Designing an antibody Fv against the antitoxin HicB

The site on the Lachnospiraceae antitoxin HicB poses a mixed chemical problem. Aspartates and glutamates lie among aromatic and aliphatic side chains and exposed backbone, so a binder has to cover greasy surface while accommodating charged groups that are costly to take out of water.

Target sequence: MKNIMEYKDYLGSVEFSEEDEMFFGRVLGIHSLISYEDDNAKGLISDFHNSVDEYLKWCEGEERKAEKAYNR

Starting Fv: VH: EVQLVESGGGLVQPGGSLRLSCAASGFTSKASIWNWVRQAPGKGLEWVGQIESKLNSYTTHYAESVKGRFTISRDDSKNSLYLQMNSLKTEDTAVYYCARMSNIGPLIVYWGQGTTVTVSS VL: DIVMTQTPLSLSVTPGQPASISCKSSQSLLDSDGYTYLNWVLQKPGQSPQRLIYEASNRASGVPDRFSGSGSGTDFTLKISRVEAEDVGVYYCMQKLDYLTFGQGTKLEIK

Predicted structure:
């Protein structure tokens, strides 16, 4: 069992803050900092997807190649 | 492409109130920090305040010139930012911009087109 | 508060000539995450602010390569290698490390 999500070939971490009662994380294996958050698991998955989609749209708009998600 | 559209500006008398809205389109993350920035006629850009994400308890911060009179809120389900302005003064006359710091790192600020607030007798 | 100081506040340039704008912050804009929280913003006459340079040296989409940003820590420079008529407007440096604060602006005019 892993605390990792996958979307469009990007991996995202899953972390929990007991103090804030919030889930959060970041996209792994790329230099760009892409973070997401929500107070429930379904919302976290949705925010992760939205964050990846925003990154991809930004890369398209800037005519930049999106970073590859996986590192060994 | 992320677009920000402000609305709610208008003419109001000193002491009055006005509520501004800023709606974002496109894919947006809840982790973003939202700001209000204003520009008085013939003057430079002035930060008004910000609201942090839910992870940071939606904490708000304000410039001293508006503290106690302005309230920033957000509705993540609508991708929207709000500015409630009370006890308006003539020096609050400005174009008000929303500015969203992208969660694609610290690098990108998206700007709206602005909405004009005029506080005049 | 992080104070941003721009020089000059006004710049009158013959078309085709270079221009340079300096921005100094009261404290380092390089954070422990390795990012430099300095942007340049252009406001053309009658328009809203638009992104010009992010993280001190990266051009935003649609920004010509005659614009370049440099610097680190507390000292930053925006350069235009050959000023064109479309470059008129007010240039602001902006920090986003601790809230948002702006330099005073540099008005660029064609003489």
């Amino acid at each position: 069992m892993k605390n990792i999500m996958e979307y469009k070939d990007y991996l995202g971490s899953v972390e929990f803050s007991e103090e804030d009662e919030m889930f959060f994380g970041r996209v792994l294996g790329i230099h760009s900092l892409i973070s997401y958050e929500d107070d429930n698991a379904k919302g976290l998955i949705s925010d992760f997807h939205n964050s990846v989609d925003e990154y991809l749209k930004w890369c398209e708009g800037e005519e930049r190649k999106a970073e590859k998600a996986y590192n060994r | 492409e992320v677009q920000l559209v402000e609305s709610g500006g208008g003419l109001v008398q000193p002491g009055g109130s006005l509520r501004l809205s800023c709606a974002a389109s496109g894919f947006t993350s809840k982790a973003s920090i939202w700001n209000w920035v204003r520009q008085a006629p013939g003057k430079g850009l002035e930060w008004v305040g910000q609201i942090e994400s839910k992870l940071n308890s939606y904490t708000t911060h304000y410039a001293e010139s508006v503290k106690g009179r302005f309230t920033i809120s957000r509705d993540d389900s609508k991708n929207s930012l709000y500015l409630q302005m009370n006890s308006l003064k003539t020096e609050d006359t400005a174009v008000y911009y929303c500015a969203r710091m992208s969660n694609i790192g610290p690098l990108i600020v998206y700007w709206g087109q602005g909405t004009t607030v005029t506080v005049s007798s | 508060d992080i104070v941003m100081t721009q020089t000059p506040l006004s710049l009158s340039v013959t078309p085709g000539q270079p221009a340079s704008i300096s921005c100094k912050s009261s404290q380092s804009l390089l954070d422990s995450d390795g990012y430099t929280y300095l942007n340049w913003v252009l406001q053309k006459p009658g328009q809203s602010p638009q992104r010009l340079i992010y993280e001190a040296s990266n051009r935003a989409s649609g920004v010509p390569d005659r614009f370049s940003g440099s610097g680190s820590g507390t000292d930053f420079t925006l350069k235009i290698s050959r000023v064109e008529a479309e470059d008129v407007g007010v240039y602001y440096c902006m920090q986003k490390l601790d809230y948002l604060t702006f330099g005073q602006g540099t008005k660029l005019e064609i003489k």

All structures here are computer models, and the effects on binding are predicted from them, not measured. Numbering runs sequentially along each chain. Binder residues are marked HC (heavy chain) or LC (light chain), and unmarked residues belong to the target.

At the start, CDR-H1 and CDR-H2 surround the acidic stretch from Glu37 to Asp39. CDR-H3 pairs with the backbone of Leu33 and Ser35 and reaches the helix bearing Glu54 and Trp58, while LC meets the end of that helix around Glu62. Each variant is compared with its parent, the best design up to that point.

1. Seemingly, the HC Phe27→Tyr variant has higher predicted affinity than the starting design. In CDR-H1, the phenylalanine lies against Asp53 and Glu54, whereas the tyrosine rests on Asp47 and Asn50 and hydrogen-bonds to Asp47. The likely advantage is a ring that still covers helix surface but can also donate to a carboxylate. This variant becomes the parent.

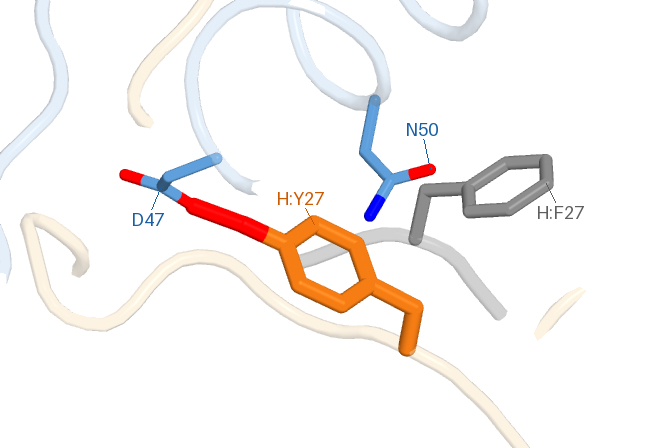
HC Phe27→Tyr near Asp47 and Asn50, with the old binder laid onto the new pose, the old side chain gray, the new one orange and target residues blue. Only one of the repeated predictions is pictured each time, with dashes for its possible hydrogen bonds; the description keeps to bonds found in a majority of the models.

2. With HC Tyr27→Phe/Ala31→Ser/Ile104→Thr/Ile108→Glu, predicted binding weakens. In CDR-H3, HC Ile104 sits among Ile34, Ser51, Glu54, Tyr55 and Trp58, but the smaller threonine only grazes the target. HC Glu108 hydrogen-bonds to Trp58 yet brings negative charge close to Glu62, and the tyrosine's bond to Asp47 disappears. New hydrogen bonds from HC Ser31 and HC Ser29 apparently fail to compensate, and the parent stays.

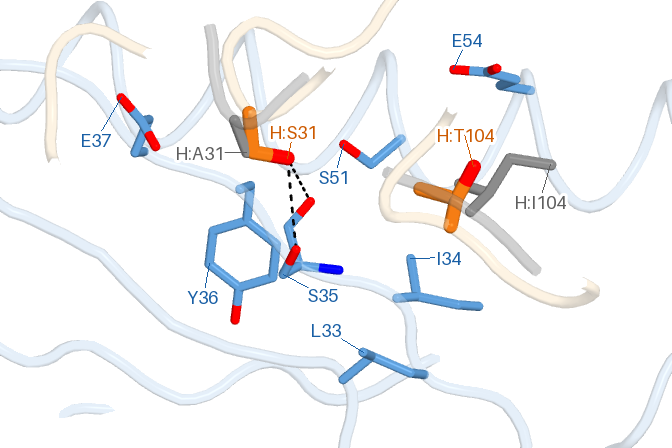
HC Ile104→Thr/Ala31→Ser, shown with Leu33 through Glu37, Ser51 and Glu54.

3. When HC Lys30→Arg/Gly105→Lys and LC Tyr35→Phe/Tyr54→His are modeled together, the complex is greatly stabilized. HC Arg30 exchanges the lysine's salt bridge to Asp38 for packing against Glu37 and Asp47. HC Lys105 keeps the backbone hydrogen bond to Leu33 and adds packing there. LC His54, a framework residue, stays on Trp58 and hydrogen-bonds to Glu62 instead of Arg64, while LC Phe35 gives up a bond to the His31 backbone. Elsewhere, HC Pro106 reaches Trp58 and HC Tyr110 bonds to Glu54. Added packing and positive charge plausibly suit this acidic surface, although no single mutation can take the credit. All four carry forward.

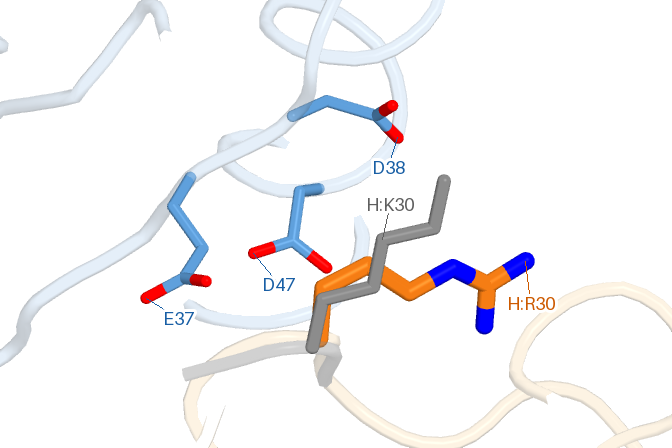
HC Lys30→Arg beside Glu37, Asp38 and Asp47.

4. What HC Tyr27→Glu/Ser29→Thr/Ser102→Arg with LC Ser61→Phe produces is much weaker predicted binding. HC Glu27 loses the tyrosine's hold on Asp47 and hardly reaches Asn50, and HC Arg30 shifts from Glu37 and Asp47 to a salt bridge with Asp38. There are gains too: HC Arg102 pairs with Glu54, HC Thr29 adds a bond to Ser51, and LC Phe61 covers Gly61 through Glu63. Replacing a ring with an acid near Asp47 may outweigh them all. The parent is kept.

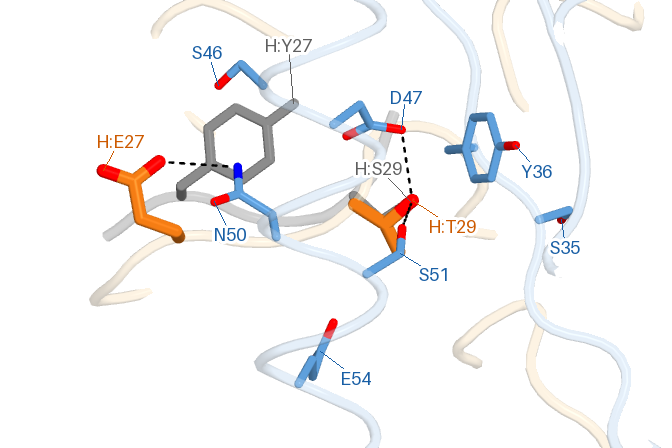
HC Tyr27→Glu/Ser29→Thr, with target residues including Asp47, Asn50 and Ser51.

5. As for HC Ser53→Asn/Leu55→Glu/Ile104→Glu/Ile108→Ala, predicted binding suffers badly. The Fv adopts a different pose in which none of the four new residues makes steady contact. CDR-H2 loses hydrogen bonds to Glu37 and the leucine's cover of Met22 and Phe24, while CDR-H3 loses both isoleucines' hydrophobic contacts. Putting carboxylates on the nonpolar patches of an acidic target is a probable cause, and the set is dropped.

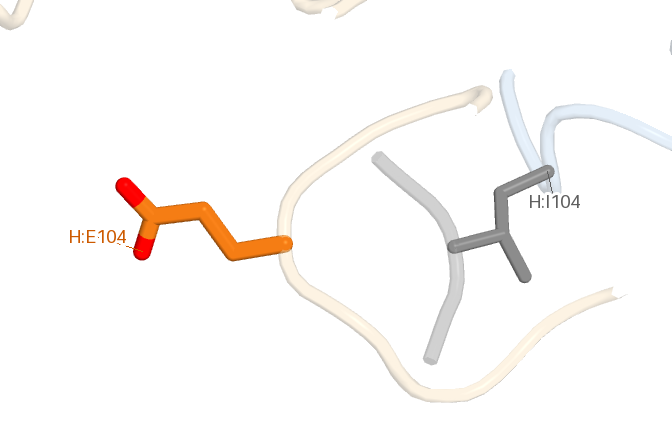
HC Ile104→Glu, with the old binder laid onto the new pose and no target residue near enough to draw.

6. Predicted binding after HC Lys54→Phe/Ile104→His is far worse than the parent's. The model finds no reliable pose, so the new contacts cannot be read. In the parent, HC Lys54 of CDR-H2 lies against Met22 and forms a salt bridge with Asp39, and HC Ile104 nestles against Ile34, Glu54 and Tyr55. Disturbing both patches at once is presumably too much, and neither mutation is kept.

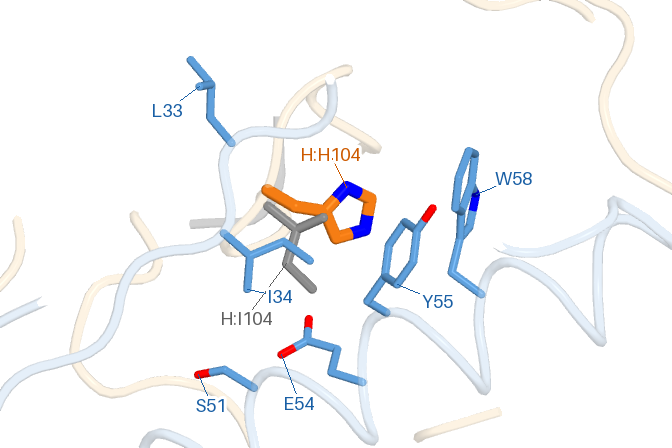
HC Ile104→His among Leu33, Ile34, Ser51, Glu54, Tyr55 and Trp58.

7. The HC Lys54→His variant appears to have lower predicted affinity than the parent. Histidine preserves the Met22 contact and the backbone hydrogen bond to Glu37, but the Asp39 salt bridge is gone. Because this is a lone mutation, it suggests that the lysine's reach and charge matter, and a shorter, mostly neutral imidazole supplies neither. Lysine stays.

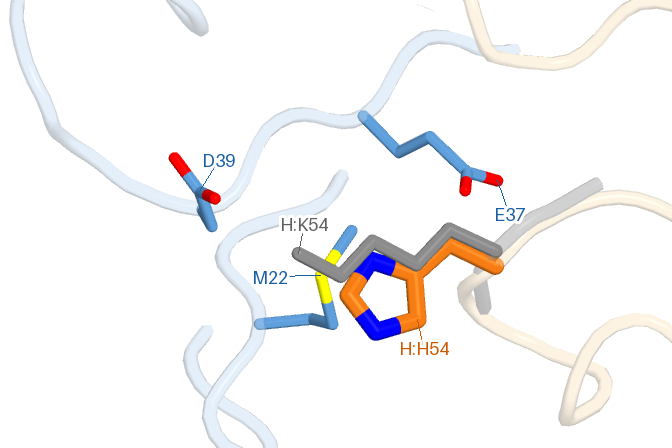
HC Lys54→His with Met22, Glu37 and Asp39.

8. With HC Arg30→Ala, modeled binding weakens. Arginine lies along Glu37 and Asp47 and bonds to Asp47 through its backbone, whereas alanine only brushes the two acids. Even the backbone bond goes, so the long side chain may help seat the loop as well as offsetting nearby negative charge. Arginine is retained.

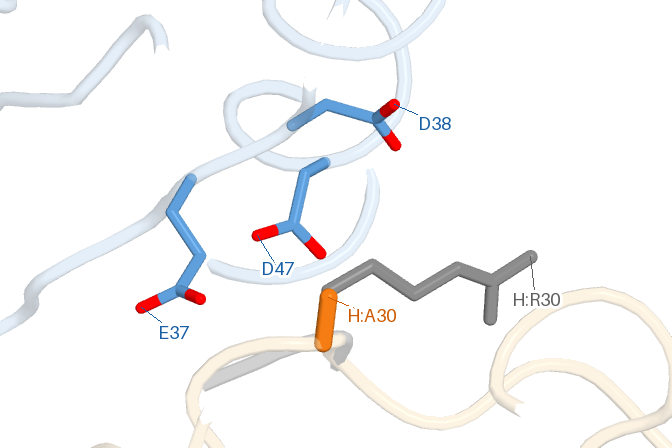
HC Arg30→Ala with Glu37, Asp38 and Asp47.

9. When HC Lys54→Val is modeled, the complex is severely destabilized. No trustworthy pose emerges, so any explanation is tentative. Like histidine, valine lacks the lysine's charge, but being short and β-branched it may also miss Met22 or disturb the backbone that meets Glu37. That would account for the larger penalty. The parent stands.

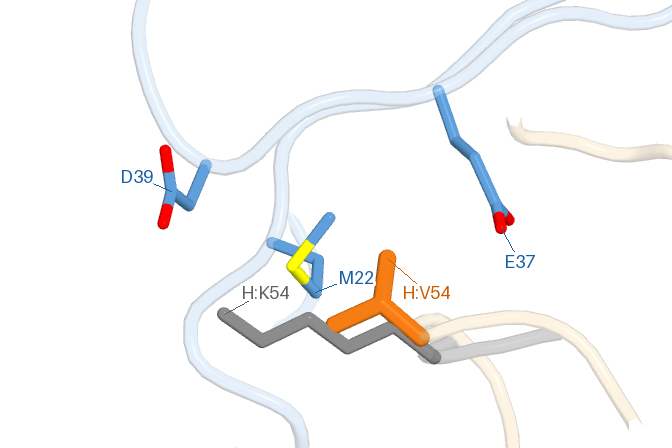
HC Lys54→Val, shown with Met22, Glu37 and Asp39.

10. Combining HC Arg30→Tyr with LC Ala60→Tyr produces much weaker computed binding. HC Tyr30 rests on Asp38 and abandons the arginine's contacts with Glu37 and Asp47. LC position 60, in CDR-L2, only skims Glu62 with either side chain, but LC His54 loses its grip on that glutamate as LC Ser61 gains a backbone bond to it. The damage could come from either chain, and both mutations are discarded.

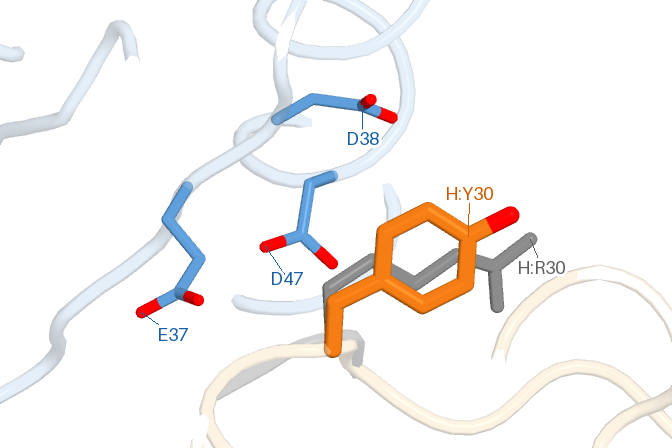
HC Arg30→Tyr next to Glu37, Asp38 and Asp47.

11. In the case of HC Tyr27→Phe/Ser29→Thr/Arg30→Lys/Ile108→Met, predicted binding suffers. HC Phe27 moves to Asp53 and Lys57, HC Thr29 leans on Asn50 and Ser51, and neither keeps its hydrogen bond to Asp47. HC Lys30 trades the arginine's packing for an Asp38 salt bridge, and HC Met108 leaves Trp58. Each swap looks conservative, yet together they seem to loosen both the Asp47 and Trp58 patches. The parent is unchanged.

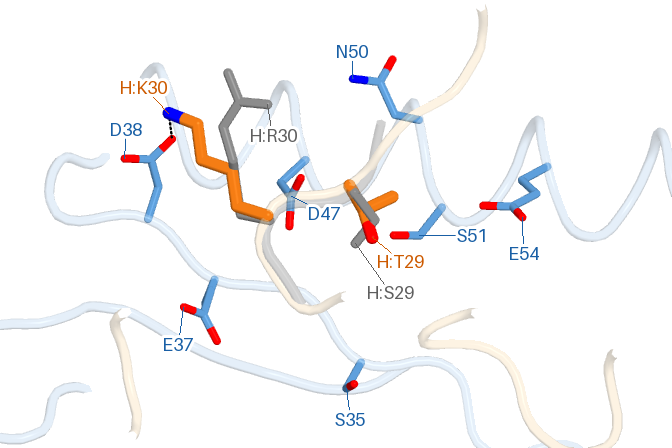
HC Arg30→Lys/Ser29→Thr, with target residues including Glu37, Asp38, Asp47, Asn50 and Ser51.

12. Computed binding after HC Tyr27→Asn/Arg30→His/Lys54→Asn/Asn103→Ser is far worse than that of the parent. The Fv cannot be placed with confidence. The mutations remove the ring on Asp47 and two positive charges near target acids, and alter the residue whose backbone pairs with Ser35. Earlier single mutations make HC positions 27, 30 and 54 reasonable suspects, while the serine's effect is unknown. None carries forward.

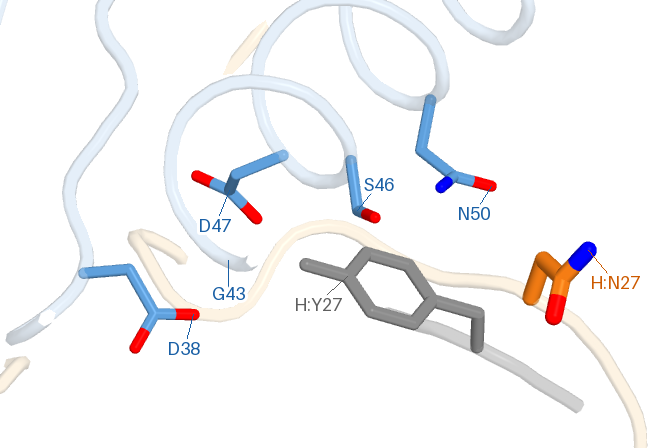
HC Tyr27→Asn, with the variant laid onto the earlier design's pose, near Asp38, Gly43, Ser46, Asp47 and Asn50.

13. Seemingly, the variant carrying HC Thr28→Ile and LC Lys96→Asn has higher predicted affinity than the parent. Direct contacts do not explain this: HC position 28 scarcely meets Asp47 before or after, and LC position 96, in CDR-L3, makes no steady contact. Elsewhere, HC Ala31 gains Tyr36 and HC Ile104 gains Trp58, while HC Tyr110 loses its bond to Glu54. An indirect adjustment of the loops is possible. The pair joins the parent.

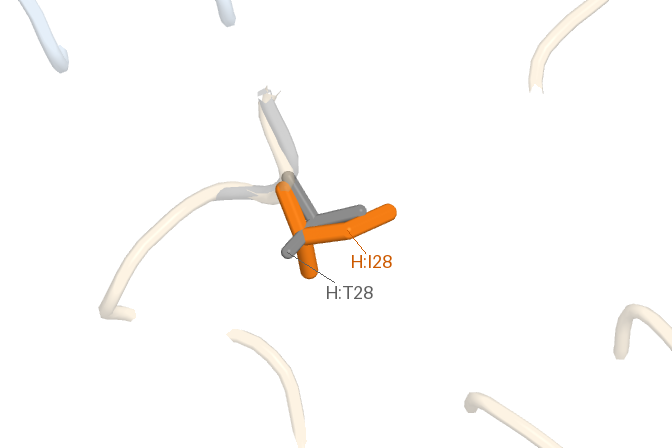
HC Thr28→Ile, with no target residue close enough to draw.

14. With HC Tyr27→Phe and LC His54→Tyr, predicted binding weakens. Both rings keep their packing, HC Phe27 on Asp47 and Asn50 and LC Tyr54 on Trp58, now along with Glu62. However, their hydrogen bonds to Asp47 and Glu62 vanish. HC Arg30 also stops packing against Asp47, and HC Pro106 against Trp58. Bonding to the acids appears more useful than simply covering them, though the two reversions are not separated here. Neither is kept.

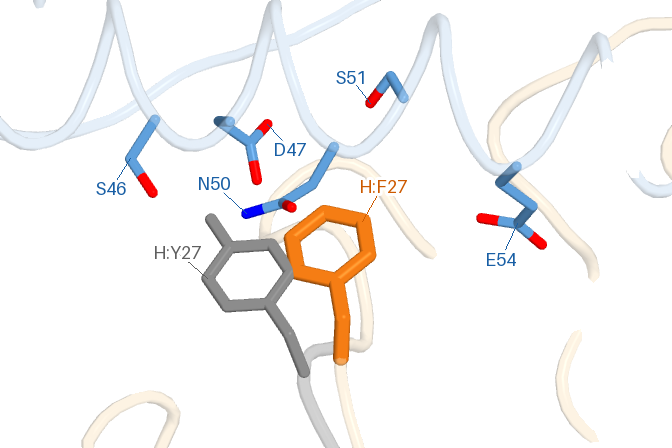
HC Tyr27→Phe with Ser46, Asp47, Asn50, Ser51 and Glu54.

15. When HC Ser57→Asn is modeled, the stability of the complex is essentially unaffected. Both small polar residues sit at the rim of the CDR-H2 contact and only graze Asp20, so there is probably little to gain or lose. The parent keeps its serine.

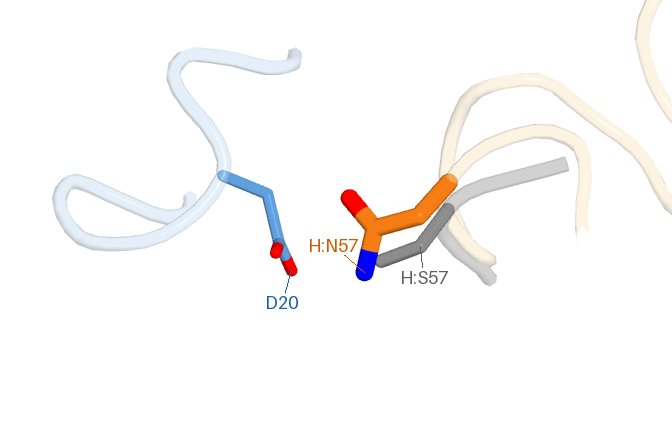
HC Ser57→Asn near Asp20.

The best design overall is variant 13, which is predicted to bind far better than the starting Fv and has a confidently modeled interface. It carries HC Phe27→Tyr/Thr28→Ile/Lys30→Arg/Gly105→Lys and LC Tyr35→Phe/Tyr54→His/Lys96→Asn.

Final sequence: VH: EVQLVESGGGLVQPGGSLRLSCAASGYISRASIWNWVRQAPGKGLEWVGQIESKLNSYTTHYAESVKGRFTISRDDSKNSLYLQMNSLKTEDTAVYYCARMSNIKPLIVYWGQGTTVTVSS VL: DIVMTQTPLSLSVTPGQPASISCKSSQSLLDSDGFTYLNWVLQKPGQSPQRLIHEASNRASGVPDRFSGSGSGTDFTLKISRVEAEDVGVYYCMQNLDYLTFGQGTKLEIK

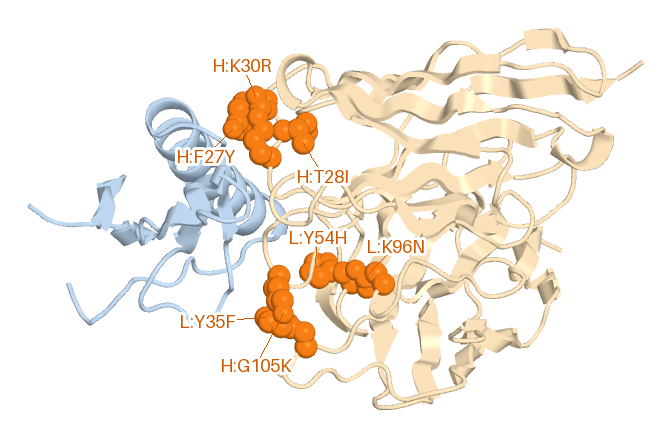
The whole final complex, with the target pale blue, the binder pale orange and side chains that differ from the start as orange spheres.

The predictions favor a binder that meets this target's acids with well-placed donors and long basic side chains. The clearest evidence, from single mutations, supports tyrosine at HC 27 for Asp47, arginine at HC 30 along Glu37 and Asp47, and lysine at HC 54 for Met22 and Asp39. Combined mutations suggest, less directly, keeping leucine at HC 55 over Met22 and Phe24, isoleucines at HC 104 and HC 108 around Trp58, and histidine at LC 54 for Glu62. The best model also retains the backbone pairing of HC Asn103 and HC Lys105 with Ser35 and Leu33, plus salt bridges from HC Arg100 to Glu54 and LC Arg51 to Glu62.

The predictions disfavor replacing the basic residues at HC 30 and HC 54, and every variant that adds a glutamate at the interface or makes HC 104 polar fares worse. A new salt bridge is no guarantee of better predicted binding when existing packing and hydrogen bonds are lost along with it.